A nanobody against a probable YiiD acetyltransferase

The starting design was a nanobody (VHH) of 122 residues, set against a galactoside O-acetyltransferase from Gammaproteobacteria, probably YiiD and possibly just one domain of it. All structures and binding outcomes described here were computed, and none was measured. Residues are numbered sequentially along each chain, without an antibody numbering scheme.

Target sequence: MERYYQFRWEMLRKPLHQPKGSERDAWDAMAHHQMVVDEEGNLVAVGRLYINADNEASIRFMAVDPSVQEKGLGTLMAMTLESVARQEGVKRVTCSAREDAVEFFAKLGFVSQGEITTPQTTPVRHFFDD

Starting design: QVQLQESGGGLVQAGGSLRLSCAASGSSFEIVAMGWYRQAPGKEREFVATIISSGYTKYADSVKGRFTISRDNAKNTVYLQMNSLKPEDTAVYYCAVYDLIRNGYLELRLYWGQGTQVTVSS

Computed backbone of the complex, before any changes:
Amino acid sequence: MERYYQFRWEMLRKPLHQPKGSERDAWDAMAHHQMVVDEEGNLVAVGRLYINADNEASIRFMAVDPSVQEKGLGTLMAMTLESVARQEGVKRVTCSAREDAVEFFAKLGFVSQGEITTPQTTPVRHFFDD
Amino acid sequence: QVQLQESGGGLVQAGGSLRLSCAASGSSFEIVAMGWYRQAPGKEREFVATIISSGYTKYADSVKGRFTISRDNAKNTVYLQMNSLKPEDTAVYYCAVYDLIRNGYLELRLYWGQGTQVTVSS
Repeated sequence: MERYYQFRWEMLRKPLHQPKGSERDAWDAMAHHQMVVDEEGNLVAVGRLYINADNEASIRFMAVDPSVQEKGLGTLMAMTLESVARQEGVKRVTCSAREDAVEFFAKLGFVSQGEITTPQTTPVRHFFDD
Repeated sequence: QVQLQESGGGLVQAGGSLRLSCAASGSSFEIVAMGWYRQAPGKEREFVATIISSGYTKYADSVKGRFTISRDNAKNTVYLQMNSLKPEDTAVYYCAVYDLIRNGYLELRLYWGQGTQVTVSS
């Protein structure tokens, strides 16, 4: 788990000049964590799914190593995390999407919930069809 | 450690069909997701379709309605049925496989096939 949190900090917090520890929160202990490694064992992507007590699910801390040329790792991360949510009986998943990621989530079936929040994000949600 | 064998590529007339196969073999693996990507000359590799072990699927918009992904879990084999083929579908098609690594959290290891050429003539 140390390399998982180090990767999260390097991709999401270090570029914002935030200190070590800012990449973690109290929900990490109860969340579903996912990582993808390449054939050499190098970490190339991470993501987290949290399901709260009201059976509401959210994706956070999604990061793909920018040096990796493969397209679709973000799609895989979202699909596998949503599969966990479906197995737990959740009907929808929410993510806070930065403006440059809204189109990516839209192609996966997420729909904007209308409000931009700070810092420059909007909640997007995918409703599972039956 | 995982070996991928793609097959089913070739030359086809526009409007035709092809079925790609990719069989995964090797020691001690648990395949969570299998998918197809393609790369046309001078372009970046792009996502085509993915299927996970539960049967949940996703397709790129450019192939939705024409391509169907399926898998045989007993054989660790993924298929891509490509119908109504267009010259724009011409590319090397790569199989991608995501193997589960057990270490107390979900860790997936990515493997790529060598690719199979699909050529669609007008």

The binder's CDR3 ran alongside a target strand, with L106, L108 and L110 making backbone hydrogen bonds to the target's H33, M35 and V37. Binder Y98 rested against target V36, L73 and L76. CDR2 lay over the target helix bearing M79 and R86, while the framework met the target loop from E70 to G72. Each design was made from the template, meaning the best design up to that point, and compared with it.

The first design changed S to F at position 54 and was predicted to be probably a weaker binder. This CDR2 serine had only grazed target S83. With phenylalanine the complex could not be modelled reliably, so the cause was unclear, and the template stayed.

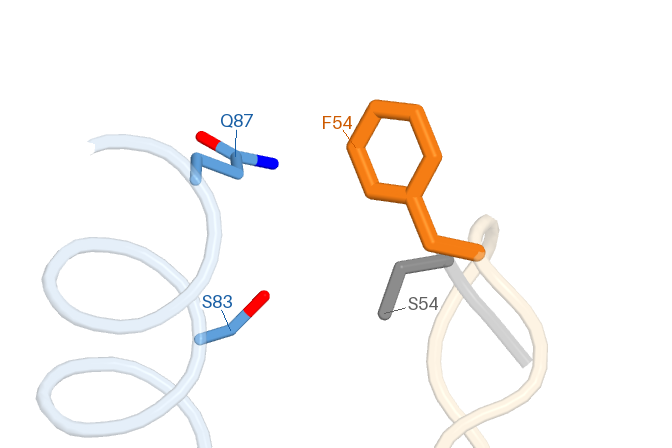
S to F at position 54 near target S83 and Q87, with the variant laid onto the earlier pose; close-ups show the old side chain in gray, the new one in orange and target residues in blue. Only one of the repeated predictions is pictured each time, with dashes for its possible hydrogen bonds; the text goes by what most predictions agree on, which may be fewer bonds.

Changing L to R at position 108 was computed to be unfavorable. The binder's leucine, in the middle of the CDR3 pairing, had bonded through its backbone to target M35 and V37 and leaned on T80. The variant had no dependable pose and was dropped. A long, charged side chain may be hard to accommodate between the target's strand and helix.

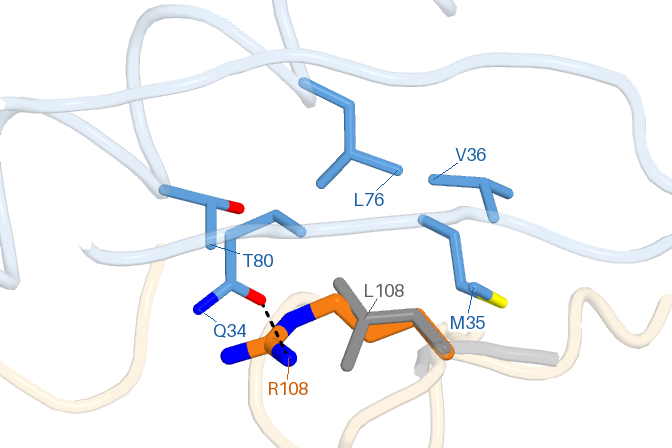
L to R at position 108, with target Q34, M35, V36, L76 and T80.

With L to A at position 106, predicted affinity increased. The leucine's backbone bonds to target H33 and M35 gave way to one with Q34, a residue that both side chains touched. Binder E44 also stopped packing against target K71. These contacts did not explain the gain, though the leucine side chain was evidently dispensable. This design became the template.

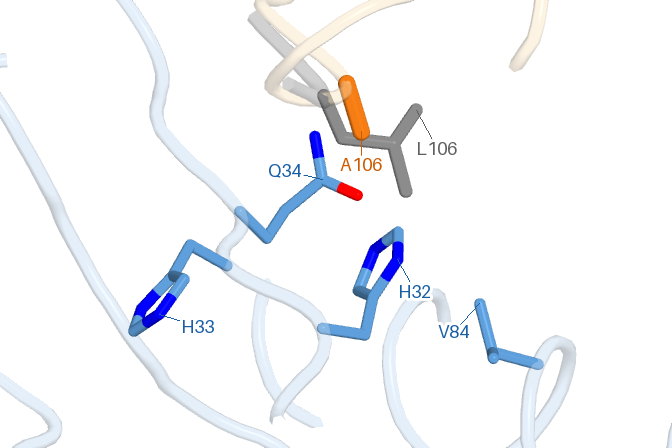
L to A at position 106, with target H32, H33, Q34 and V84.

A design with Y to R at position 98 came out behind in the prediction. Arginine still reached target V36 and L76, and added a salt bridge to E70 and a hydrogen bond to the backbone of V37. However, it lost L73, and binder Y37, K58 and R109 gave up contacts elsewhere. The new polar bonds apparently did not compensate for removing a ring from a hydrophobic patch, and tyrosine was retained.

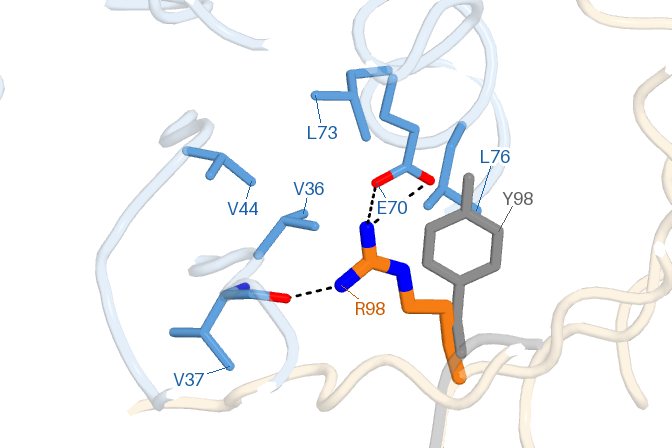
Y to R at position 98, with target V36, V37, V44, E70, L73 and L76.

The mutation Y to W at position 98 gave a design predicted to bind more weakly. Tryptophan touched only target L76, losing V36 and L73. Binder Y56 gained contact with target R86, but F47 and K58 came away from target G72 and T75. The patch seemed to need the shape of tyrosine, which stayed, more than a larger aromatic surface.

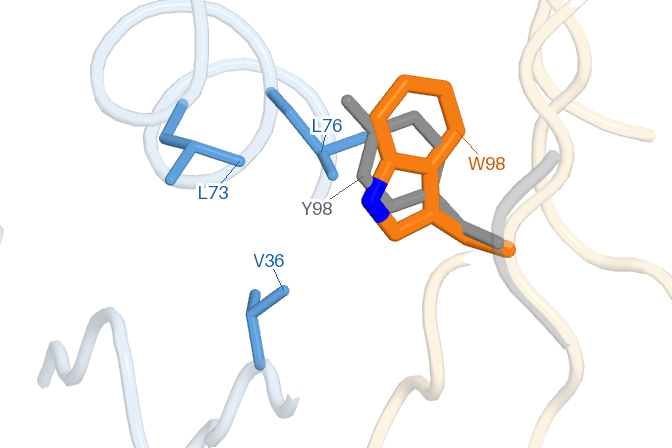
Y to W at position 98, with target V36, L73 and L76.

Predicted affinity decreased with R to I at position 102. This CDR3 arginine had made only glancing contact with target M35, and isoleucine made no consistent contact at all. So small a difference left the result unexplained, and the mutation was not kept.

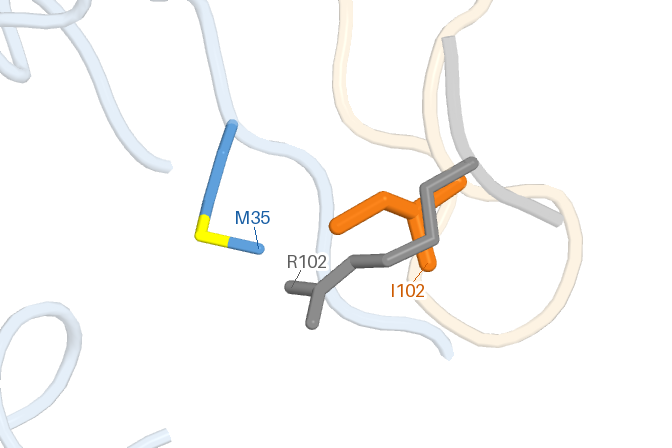
R to I at position 102, with target M35.

Changing E to F at position 107 was expected to give a weaker binder. Phenylalanine lay against target M35 and V37 just as glutamate had, while binder Y56 lost contact with target M79. Although both neighbors were hydrophobic, the ring found no additional partner. The contacts gave no firmer reason, and glutamate remained.

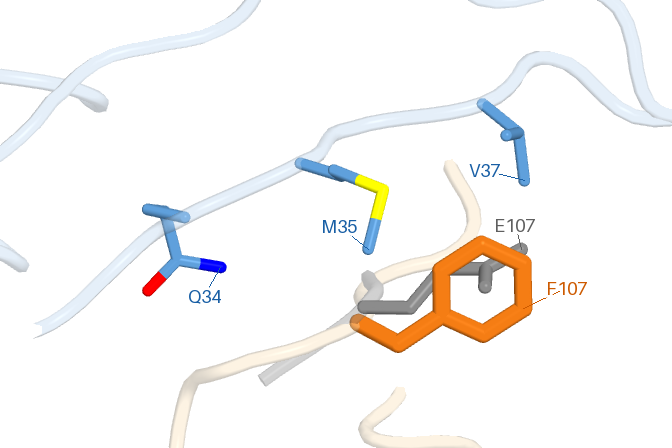
E to F at position 107, with target Q34, M35 and V37.

The next design combined T to L at position 57, A to N at position 106 and Y to K at position 111, and it was predicted to bind more tightly. Leucine, like threonine, only brushed target M79. With asparagine, the backbone bonds to target H33 and M35 returned. Lysine kept the tyrosine's contact with target E39 and added a salt bridge to it. In CDR2, Y56 traded target M79 and E82 for R86, and K58 bonded to the backbone of target K107. The restored pairing and the complementary charge were plausible contributors, but neither was isolated. All three mutations entered the template.

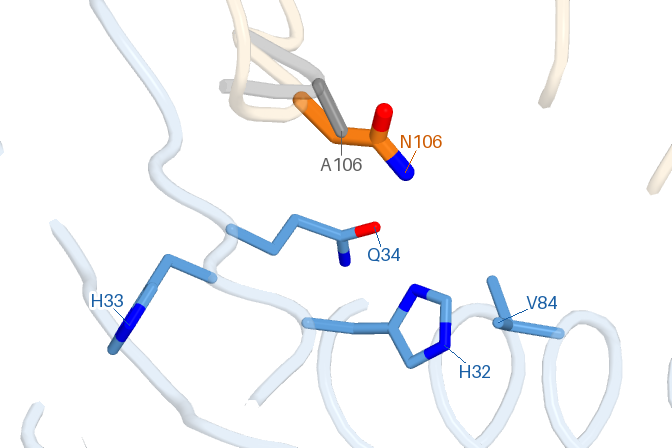
A to N at position 106, with target H32, H33, Q34 and V84.

Together, S to L at position 54, Y to H at position 98 and L to D at position 110 came out far behind in the prediction. No reliable pose emerged, so only the old contacts could be read. Histidine offered less hydrophobic surface for target V36, L73 and L76. Aspartate put a negative charge on a residue paired with target V37, near the acidic D38 and E39, and leucine added bulk beside target S83. Any of these could have hurt, and none was kept.

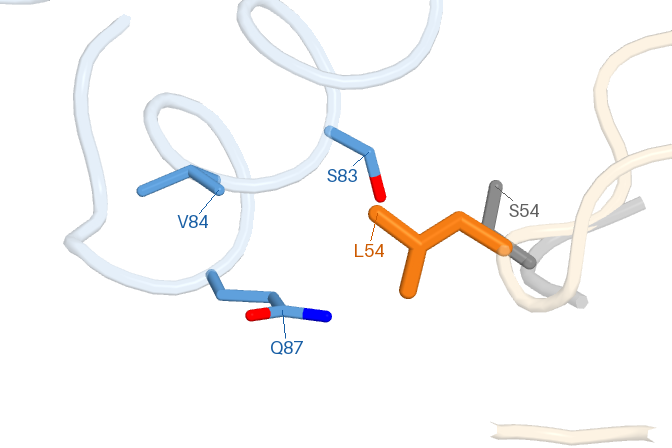
S to L at position 54 near target S83, V84 and Q87, with the variant laid onto the earlier pose.

A design carrying Y to F at position 56, Y to S at position 105 and L to A at position 108 was computed to be strongly unfavorable. Phenylalanine stayed against target R86 but lacked the hydroxyl to bond with it. Serine abandoned the tyrosine's contacts with target M1, H33 and M35. Alanine preserved its backbone bonds but lost the leucine's packing, which in this template was on target Q34 and V36. Binder N106 also swapped its bond to target H33 for one to Q34. Lost side-chain packing along the strand was a likely cause, though the blame could not be divided. The template was unchanged.

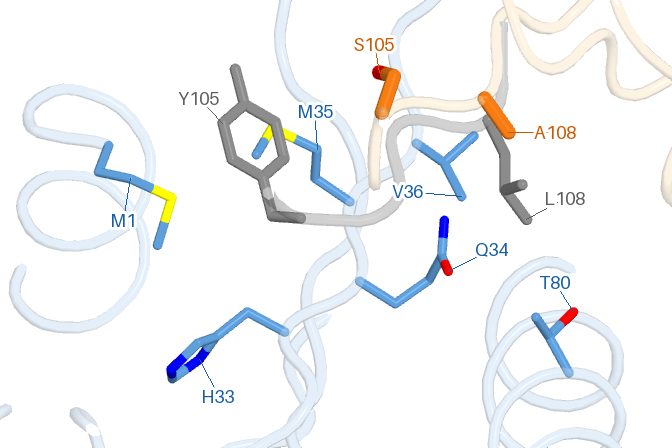
L to A at position 108 and Y to S at position 105, with target M1, H33, Q34, M35, V36 and T80.

Pairing T to V at position 50 with Y to F at position 105 increased predicted affinity. Valine met target M79 as threonine had, with a methyl group in place of the hydroxyl. Phenylalanine kept target M1, H33 and M35 and also reached Y4. Each mutation removed a polar group beside a methionine, which may have suited those surfaces, but their effects were not separated. Both were carried forward.

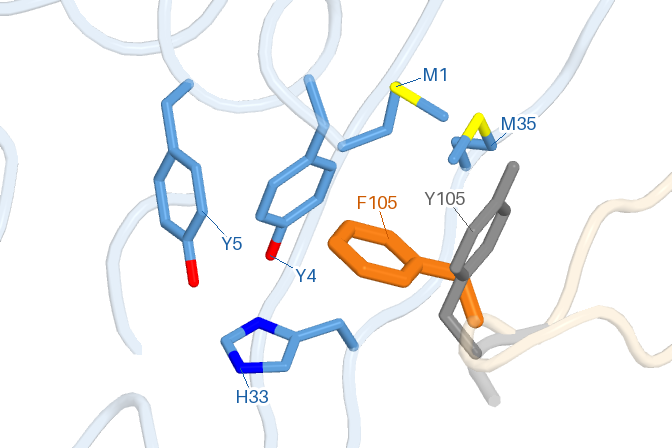
Y to F at position 105, with target M1, Y4, Y5, H33 and M35.

The combination of V to T at position 50, F to P at position 105 and N to L at position 106 was predicted to bind more weakly. Threonine still touched target M79, and leucine made the same contacts as asparagine. Proline held target M1, H33 and M35 but missed Y4. Elsewhere, the framework gained contacts at target K71 and G72, while binder Y56 lost its hydrogen bond to R86 and binder L108 left Q34. Two of the mutations restored starting residues, so proline could not be singled out. The design was set aside.

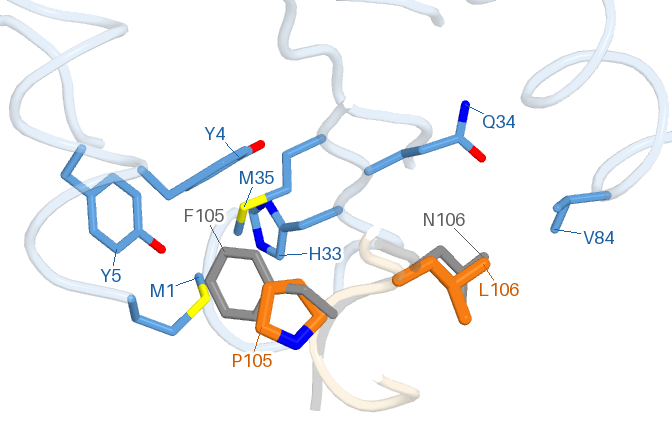
F to P at position 105 and N to L at position 106, with target M1, Y4, Y5, H33, Q34, M35 and V84.

On its own, Y to R at position 56 was computed to be favorable. Tyrosine had packed against and hydrogen-bonded to target R86. Arginine instead lay along target M79, formed a salt bridge with E82 and bonded to the backbone of the target's L108. Its long stem and branched, charged tip seemed well suited to a methionine with an acid nearby. Although binder V32 and K58 lost some packing, this became the template.

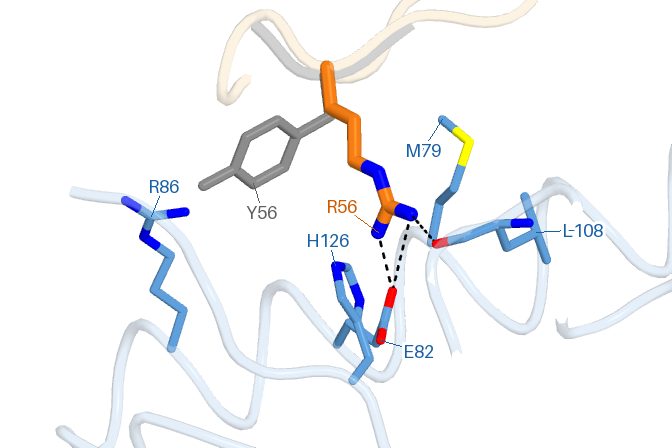
Y to R at position 56, with target M79, E82, R86, L108 and H126.

Changing F to I at position 105 left predicted affinity about the same. Isoleucine covered target M1, H33 and M35, and touched Y4, which phenylalanine no longer reached in this template. Binder Y37 lost its packing on target K71. The site appeared to accept a sizeable hydrophobic side chain with or without a ring, and phenylalanine was retained.

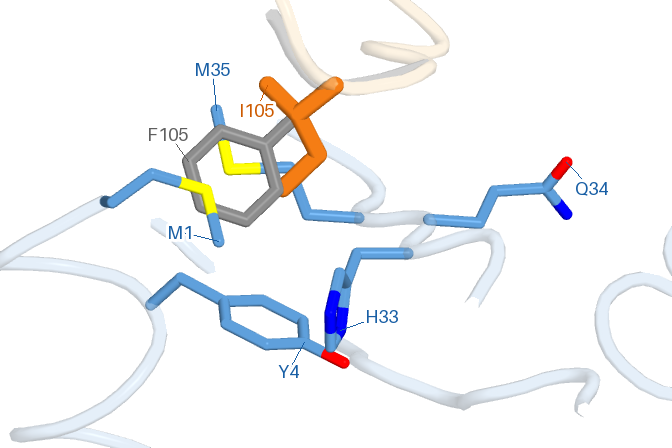
F to I at position 105, with target M1, Y4, H33, Q34 and M35.

With R to K at position 56 and E to D at position 107, the design was expected to be a much weaker binder. Both mutations conserved charge. Lysine kept target M79 and the salt bridge to E82, but missed the backbone of the target's L108. The shorter aspartate touched target M35 but not V37. New packing by binder V32 and R109 did not make up the difference. Reach and shape seemed to matter beyond charge at one or both positions, and neither mutation was adopted.

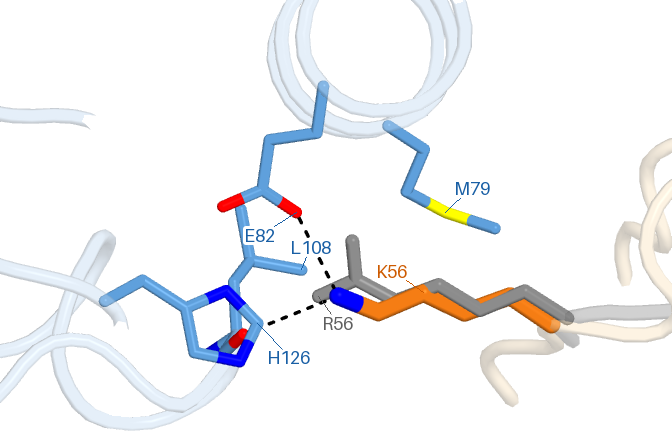
R to K at position 56, with target M79, E82, L108 and H126.

The single mutation L to A at position 108 sharply decreased predicted affinity. The backbone bonds to target M35 and V37 survived, but the packing on Q34 and V36 vanished. Framework contacts around target K71 rearranged, and binder R56 left M79. Backbone pairing was apparently insufficient without the leucine side chain, and this mutation might by itself have explained much of the earlier loss when it was combined with changes at 56 and 105. Leucine stayed.

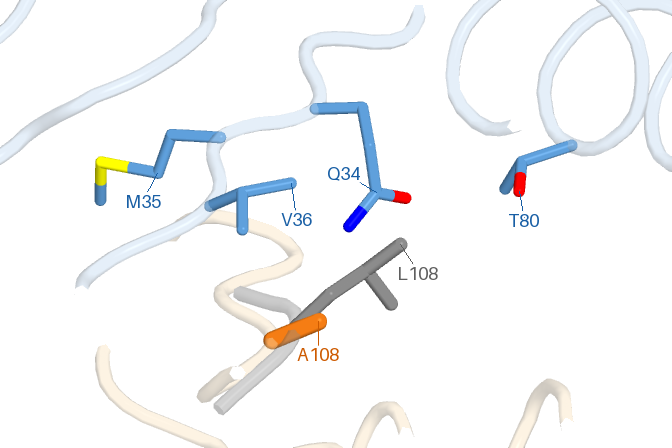
L to A at position 108, with target Q34, M35, V36 and T80.

The best design overall was the template that introduced R56. It differed from the start by V50, R56, L57, F105, N106 and K111, came out far ahead of it in the prediction, and had a confidently modelled interface.

Final design: QVQLQESGGGLVQAGGSLRLSCAASGSSFEIVAMGWYRQAPGKEREFVAVIISSGRLKYADSVKGRFTISRDNAKNTVYLQMNSLKPEDTAVYYCAVYDLIRNGFNELRLKWGQGTQVTVSS

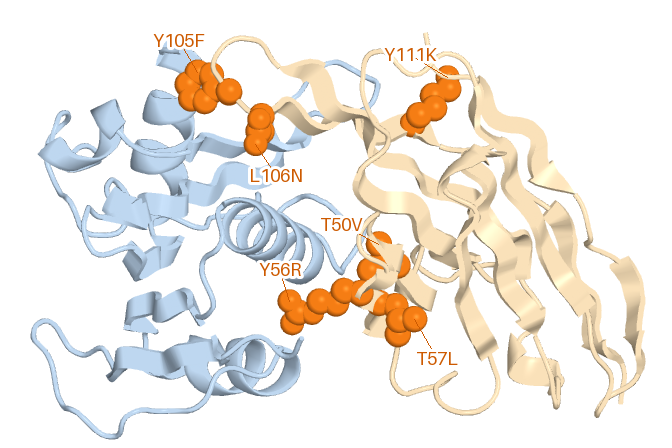
The whole final complex, with the target in pale blue, the binder in pale orange and the side chains that differ from the start as orange spheres.

For this target, the predictions favored a CDR3 that paired with the strand from H33 to V37 through binder positions 106, 108 and 110, backed by well-fitted side chains. The clearest preferences were for leucine at 108, against target Q34 and V36, and tyrosine at 98, against target V36, L73 and L76. Position 105 took phenylalanine or isoleucine over target M1 and M35, and glutamate was the best residue tried at 107. Alanine was preferred to leucine at 106. Asparagine there, valine at 50, leucine at 57 and lysine at 111, facing target E39, were supported only in combinations. On the helix side, the predictions favored arginine at 56, spanning target M79, E82 and the backbone of the target's L108.

They argued against shrinking or charging binder position 108, putting arginine or tryptophan at 98, and placing phenylalanine at 107 or isoleucine at 102. With less certainty, they also disfavored bulk at 54. Even conserving charge was no safeguard when lysine at 56 and aspartate at 107 were introduced together.